The target is a bacterial zeta toxin family protein.

Target sequence: MRTHHKKLIEIVAGPNGSGKTTFARIYFKFRNGASRFINADTIAAGLSGGNEAQAAFHAGRVMLKAIEDALKNDESFAFESTLSGKTWWPILNRAIKQGYSIKIYFVYLNKPTLNLQRIRQRVKEGGHSIPKATVLRRYPRTFENFWRAYRPLCTDWFIFDNSGKKPQQVQSFLAFECLSEEDKIAFEKSFLKSKK

Starting nanobody, numbered sequentially along the chain: QVQLQESGGGLVQAGGSLRLSCAASGSISSINSMDWDRQAPGKQRELVATIWSDGTTKYADSVKGRFTISRDNAKNTVYLQMNSLKPEDTAVYYCNAFLILEDPNFEIYWGQGTQVTVSS

A model of the two together, with the target as the first chain:
Amino acid sequence: MRTHHKKLIEIVAGPNGSGKTTFARIYFKFRNGASRFINADTIAAGLSGGNEAQAAFHAGRVMLKAIEDALKNDESFAFESTLSGKTWWPILNRAIKQGYSIKIYFVYLNKPTLNLQRIRQRVKEGGHSIPKATVLRRYPRTFENFWRAYRPLCTDWFIFDNSGKKPQQVQSFLAFECLSEEDKIAFEKSFLKSKK
Amino acid sequence: QVQLQESGGGLVQAGGSLRLSCAASGSISSINSMDWDRQAPGKQRELVATIWSDGTTKYADSVKGRFTISRDNAKNTVYLQMNSLKPEDTAVYYCNAFLILEDPNFEIYWGQGTQVTVSS
Repeated sequence: MRTHHKKLIEIVAGPNGSGKTTFARIYFKFRNGASRFINADTIAAGLSGGNEAQAAFHAGRVMLKAIEDALKNDESFAFESTLSGKTWWPILNRAIKQGYSIKIYFVYLNKPTLNLQRIRQRVKEGGHSIPKATVLRRYPRTFENFWRAYRPLCTDWFIFDNSGKKPQQVQSFLAFECLSEEDKIAFEKSFLKSKK
Repeated sequence: QVQLQESGGGLVQAGGSLRLSCAASGSISSINSMDWDRQAPGKQRELVATIWSDGTTKYADSVKGRFTISRDNAKNTVYLQMNSLKPEDTAVYYCNAFLILEDPNFEIYWGQGTQVTVSS
């Protein structure tokens, strides 16, 4: 049991099309006392009749405000993000200075062609379309950003391979810390190499 | 990565005008919208004006009719023309760039902010 860290930010992270939303729904469905999940989709449902770009902008702004309000009120919360950019890094660092713990569940598919296939299916089911080139560019960047920028902020983290029927845990903070330095280097090399 | 650099802030008397500029550089082709936020001391940051990639604009009620957001695509620069300034407009003004990646994923890049002070 970790000590008395009361305030927690949980992030379901990973490349586009990795099954983050489904993972989050299943994982948080069965947890008692789970953090409130801040979801831009839920926020966007009642917004403006403008075009899709305006709706997405408003959803993002409302999500940012909800996160700022949760931080102001010392509330635990959860959200999902690819972490393919640096938007969240300064926010998480500020939260850590406020006494928050950070937990990340990184969910990936072992080949980016699987991500493209799942995005195509999601679009058929009414999901958002993403250009192929964007998916392929962000895939390796998401791994790099998680491992090198966001993981060091975490008090706890988990890595799941979601390529098969069910997510398979391939690493965690505790398991990784127990590895020899040689095995840590080997894992890091293998994990970051998978971006190809 | 998008880098944003604001300029044009300063001290002005009530009733006066200022023009803020925000130059964008880096990977700007995916920018969905650019906007100006402001934050007065002790207040929450508020959205002031937005310009989308299709040229559509929107304003906070408190500045409508006095402020105009515009874009120079050749220079990748967004402007905020602020007229009929009031002491209540005193704040740090932040330029932001919003990129829509995947629902619910987005990226936002902030500038460093520029101080606007309106004296009575």

Every structure and binding call here was predicted by computation, and none was measured.

The first round paired T50W with T56S, and the predicted call was far worse. In CDR2, T50 had rested against the target's F57, while T56 only grazed the target's Q54. The variant could not be placed with confidence. Tryptophan may have crowded F57, though the swaps were not tested separately.

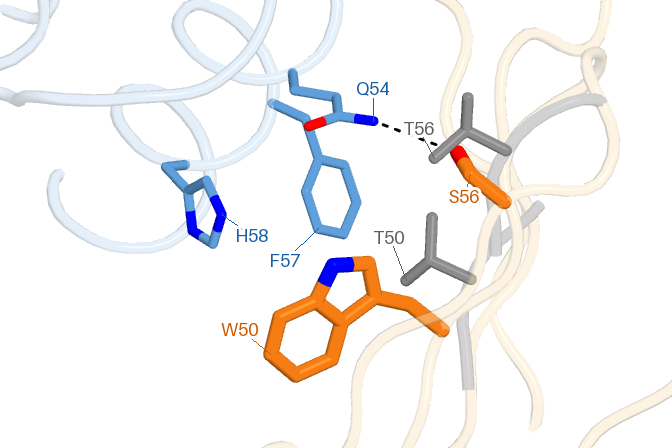
T50W and T56S near target Q54, F57 and H58, with old side chains gray, new ones orange and target residues blue. Dashes in these pictures mark polar contacts in a single prediction; some don't hold up in repeat predictions, and the text doesn't count them.

With E107G and I108W in CDR3, predicted affinity fell steeply. E107 had hydrogen-bonded to the target backbone from G85 through T87, and I108 had packed against target L64 and T87. No reliable pose emerged, perhaps because glycine gave up those bonds or tryptophan outgrew the space.

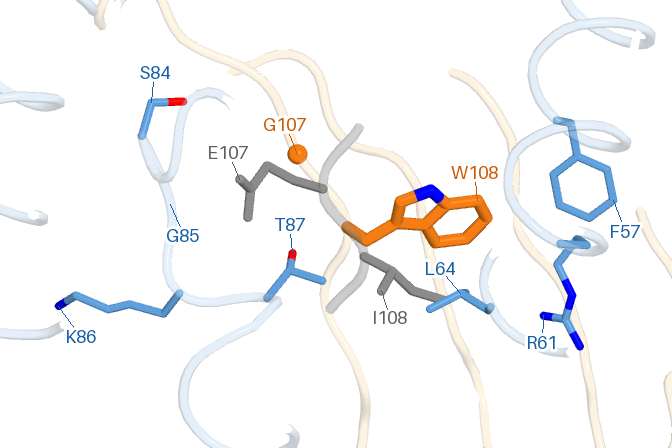
E107G and I108W, overlaid on the earlier pose, near target L64, G85, K86 and T87.

As for E102P, the binder was expected to hold far more loosely. E102 had formed a salt bridge with target R122, hydrogen-bonded to N16 and touched I130. Proline can make neither polar interaction, and the model found no dependable placement. In this background, the loop apparently relied on the glutamate.

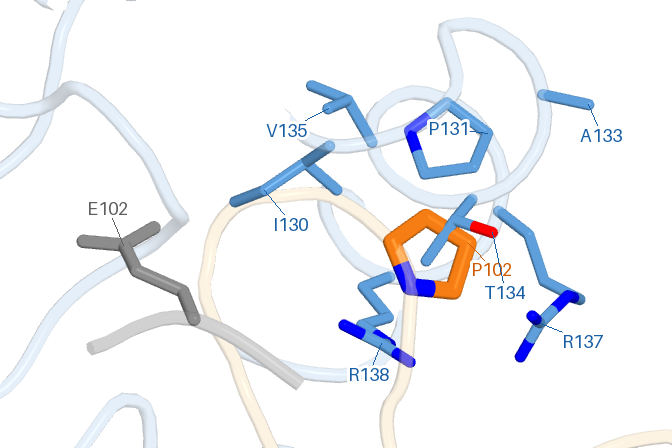
E102P, overlaid on the earlier pose, near target I130, T134 and R138.

As a variant of the baseline, P104D was a weaker predicted binder. P104 had sat against target A40 and E80, with D41 nearby. The new pose was uncertain, but an aspartate would plausibly be repelled by those acids.

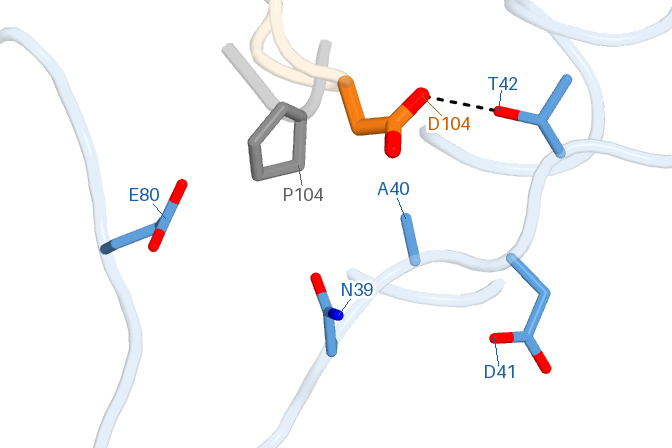
P104D near target A40, D41 and E80.

For T50L with D103L, the computed verdict was far worse. Binder D103 had lain close to the like-charged target D41, so removing its charge might have offered relief, while T50 had supported target F57. Without a trustworthy pose, the loss could not be assigned to either leucine.

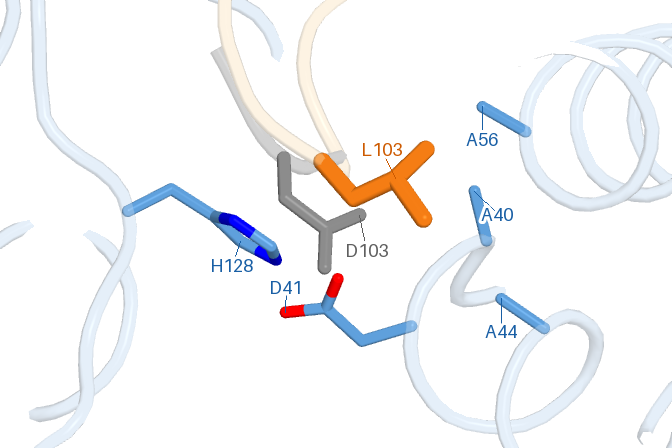
D103L near target A40, D41 and H128.

Given D35V and P104H, predicted affinity rose. In CDR1, valine kept the contact with target F57 but surrendered the salt bridge to R61. H104 traded proline's packing on target A40 and E80 for packing and a hydrogen bond with D41, a natural partner for histidine. Binder D103 also gained a salt bridge to target R122, while binder L47 and D54 lost contacts. Neither swap could take sole credit, and both entered the baseline.

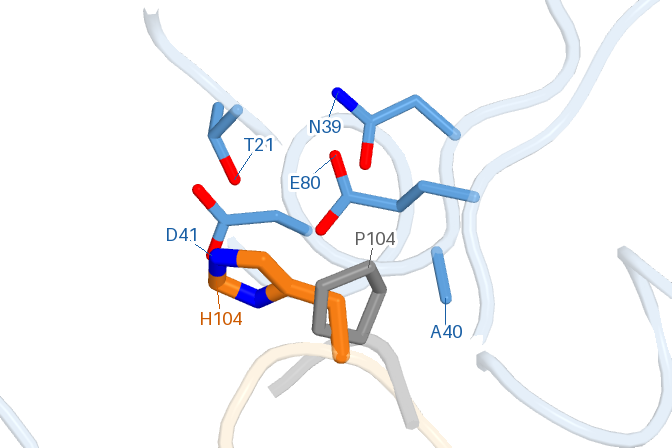
P104H near target A40, D41 and E80.

With L101E, binding was modelled as tighter. Leucine had simply leaned on target R138. Glutamate kept that packing and added hydrogen bonds to target T82 and S84, suggesting that this polar, positively charged spot suited an acid. Binder Q1 gained a hydrogen bond to target R141, and binder D103 lost its bridge to R122. The swap was kept.

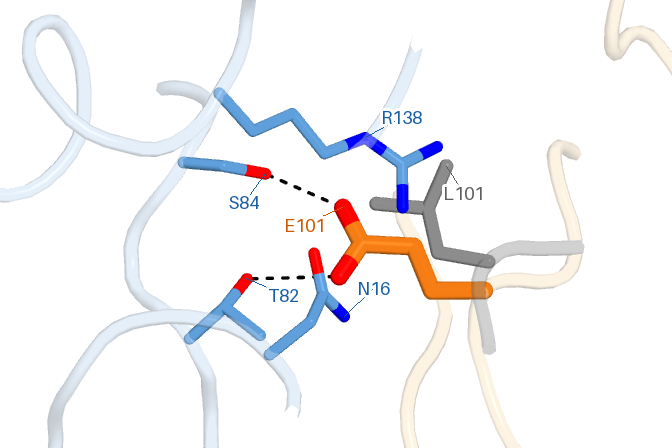
L101E near target T82, S84 and R138.

The variant carrying V35L and T50D was predicted to be a much weaker binder. Both positions had packed against target F57, and the pair yielded no convincing pose. Extra bulk at 35 or a charge beside the aromatic ring could have been responsible.

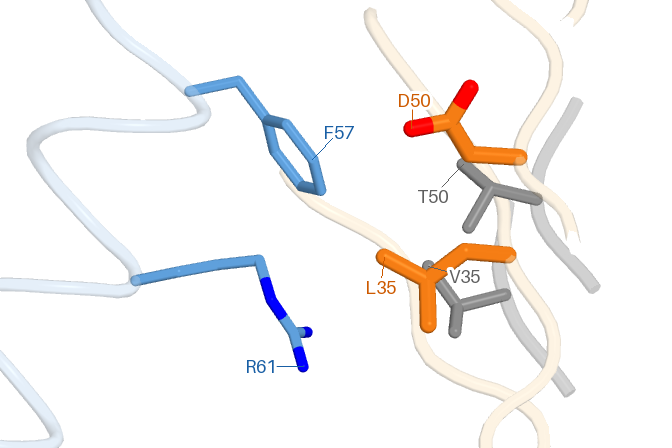
V35L and T50D near target F57 and R61.

D54N with F106G drew a prediction of far worse. Binder D54 had only brushed target N51, whereas F106 had filled a hydrophobic patch formed by target G60, M63, L64 and W88. The model could not settle on a placement. Losing the ring seemed the likelier cause, although it was not isolated.

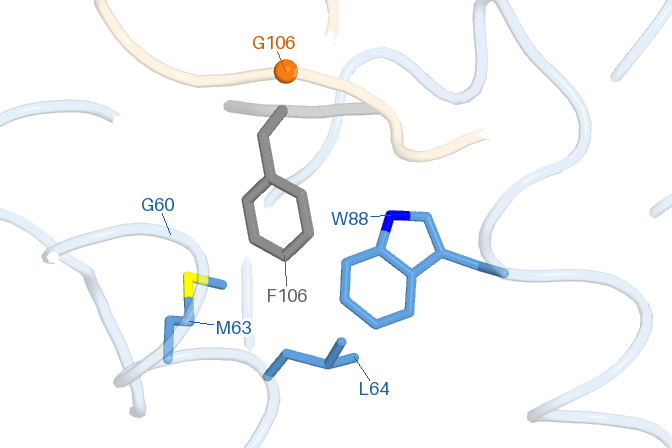
F106G, overlaid on the earlier pose, near target G60, M63, L64 and W88.

On making N105Y, expected affinity increased. Asparagine had touched target S81 and hydrogen-bonded to the T82 backbone. Tyrosine packed against target K20, E80, S81 and T82 and hydrogen-bonded to E80, so the gain probably came from filling more space while retaining a polar tip. Elsewhere, binder E102 formed a salt bridge with target R138, and binder Q1 lost its bond. Y105 joined the baseline.

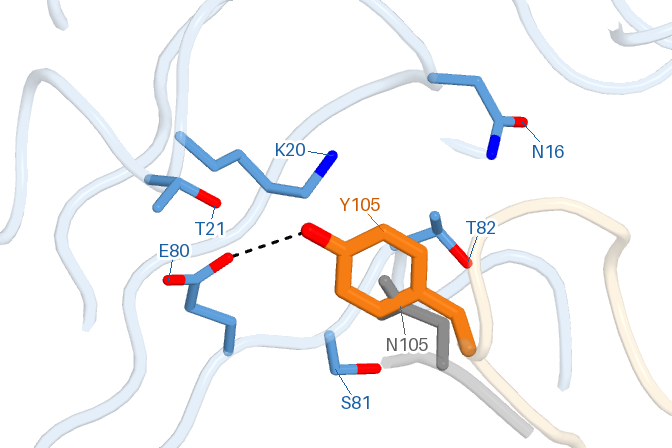
N105Y near target K20, E80, S81 and T82.

Regarding H104P with Y105N, the prediction was looser binding. Both swaps restored starting residues. Proline returned to target A40 and E80, giving up histidine's hydrogen bonds to D41 and H128. Asparagine bonded to the target backbone at S81 and T82 but no longer reached K20 or E80. This fitted the previous round's case for tyrosine without establishing histidine's own share.

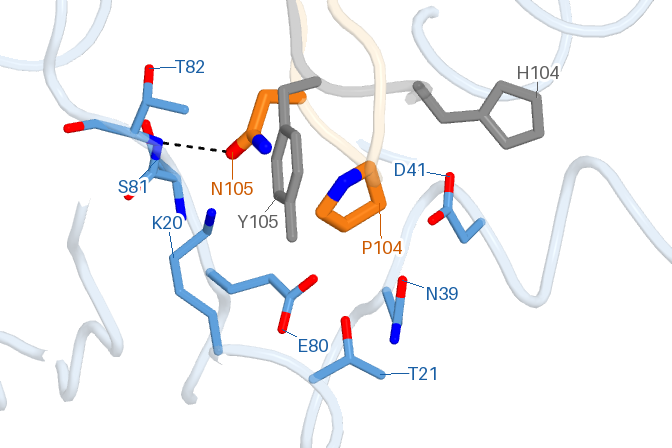
H104P and Y105N near target K20, D41, E80 and T82.

Against the baseline, F98L with I100G made a far weaker predicted binder. F98 had covered target F57, G60 and R61, and I100 had touched A56. No credible pose remained. Shrinking both side chains probably stripped away too much nonpolar contact with this helix.

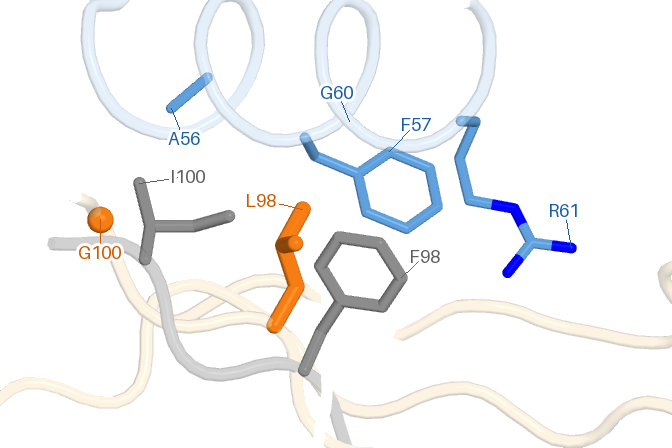
F98L and I100G near target A56, F57, G60 and R61.

For V35N with E102P, the computed call was better. N35 packed on target F57 as valine had. P102 lay against target I130, replacing glutamate's contacts with H128, P131 and R138. In the binder's framework, Q44 gained a hydrogen bond to target D69, R45 a salt bridge to E68, and L47 packing on F57, while binder S33, E101 and D103 each lost some contact.

The same proline had been costly in the third round. By now, however, E102 no longer held target R122, and the neighboring acids at 101 and 103 may have made it dispensable. N35 could also have contributed. Both swaps were carried forward.

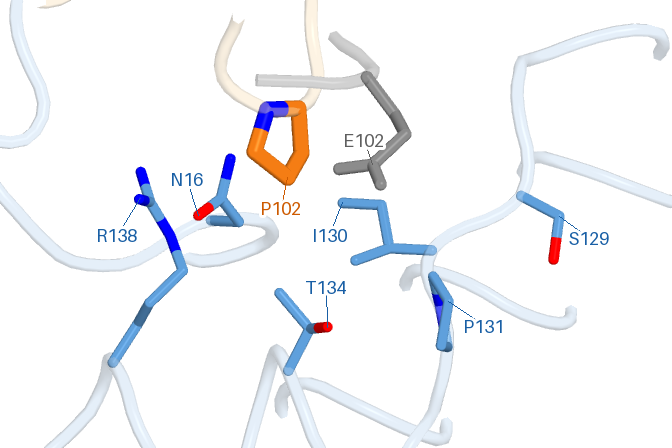
E102P near target I130, P131 and R138.

When E101W and F106L were introduced, predicted affinity dropped sharply. Tryptophan still packed on target R138 but could not keep the salt bridge. Leucine reached only target W88, losing G60 and M63, and binder Y105 slipped off target K20. Either the missing charge or the underfilled patch could explain the decline.

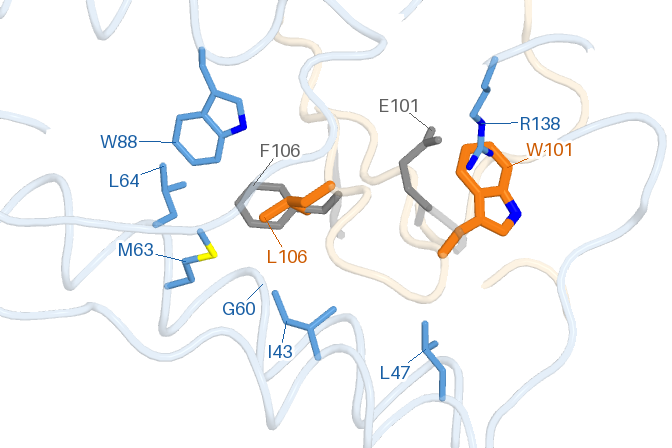
E101W and F106L near target R138, G60, M63 and W88.

In the case of I108E, much looser binding was expected. The backbone hydrogen bond to target T87 survived, but packing on L64 disappeared. The pose shifted, and binder Q44 and R45 lost their links to target D69 and E68. A charged side chain was probably a poor substitute for isoleucine beside a leucine.

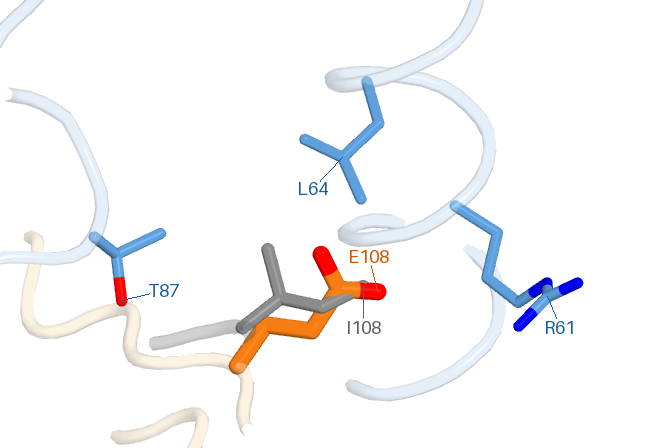
I108E near target R61, L64 and T87.

As a variant of the baseline, T50I with D103E was computed to bind more weakly. I50 packed on target F57, which threonine by then scarcely reached. E103 kept aspartate's bonds to target N16 and R122 and added contacts with G17 and I130. These local gains did not explain the outcome, but binder Q44, R45 and L47 lost contacts with target D69, E68 and R61. The larger side chains may have nudged the framework away.

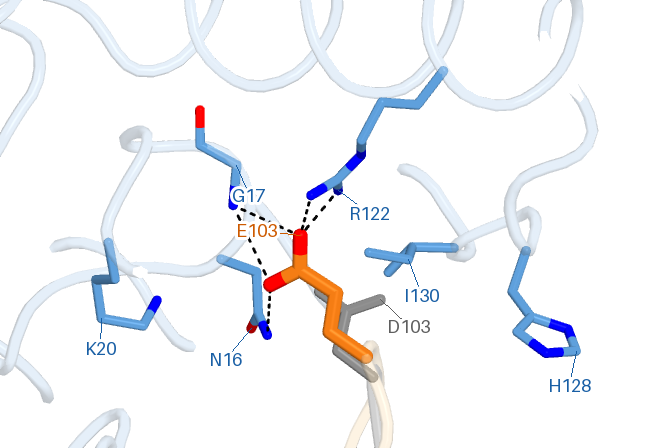
D103E near target N16, G17, R122 and I130.

For D103W with F106H, the predicted call was far worse, and no firm pose was found. Tryptophan removed the acid that had engaged target N16 and R122, while histidine put a more polar ring where F106 had met target G60, M63 and W88. Either could have undermined the interface.

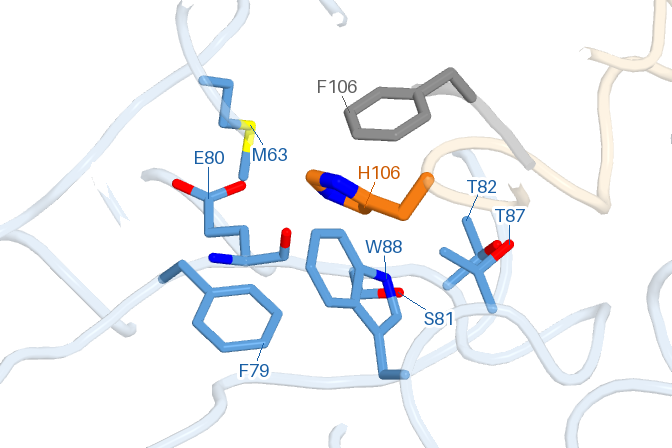
F106H, overlaid on the earlier pose, near target M63, T87 and W88.

The best design came from the thirteenth round and differed from the start by D35N, L101E, E102P, P104H and N105Y. It was predicted to bind far better than the starting nanobody, with a confidently modelled interface.

Final sequence: QVQLQESGGGLVQAGGSLRLSCAASGSISSINSMNWDRQAPGKQRELVATIWSDGTTKYADSVKGRFTISRDNAKNTVYLQMNSLKPEDTAVYYCNAFLIEPDHYFEIYWGQGTQVTVSS

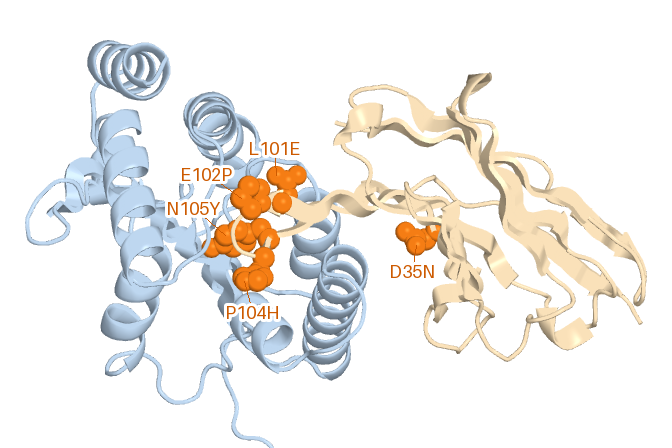
The final complex, with the target pale blue, the binder pale orange and side chains changed from the start as orange spheres.

For this target, the predictions favored a CDR3 that combined nonpolar packing with well-placed polar groups. Binder F98 and I100 covered the helix around target A56 and F57, F106 met M63 and W88, and I108 rested on L64. On the polar side, the favored design had acids at 101 and 103 for target R138 and R122, histidine at 104 beside D41, tyrosine at 105 reaching E80, and glutamate at 107 for the G85–T87 backbone. Single swaps supported E101, Y105 and I108 most directly. Outside CDR3, binder N35, L47 and W52 surrounded target F57, while framework D37, Q44 and R45 engaged target R61, D69 and E68.

The predictions argued against an acid at 104 or 108, and against proline at 102 while its glutamate still held R122. Every variant that replaced T50 or F106 also fared worse, though always with a second swap present. Added local contacts were not enough when the framework lost its hold.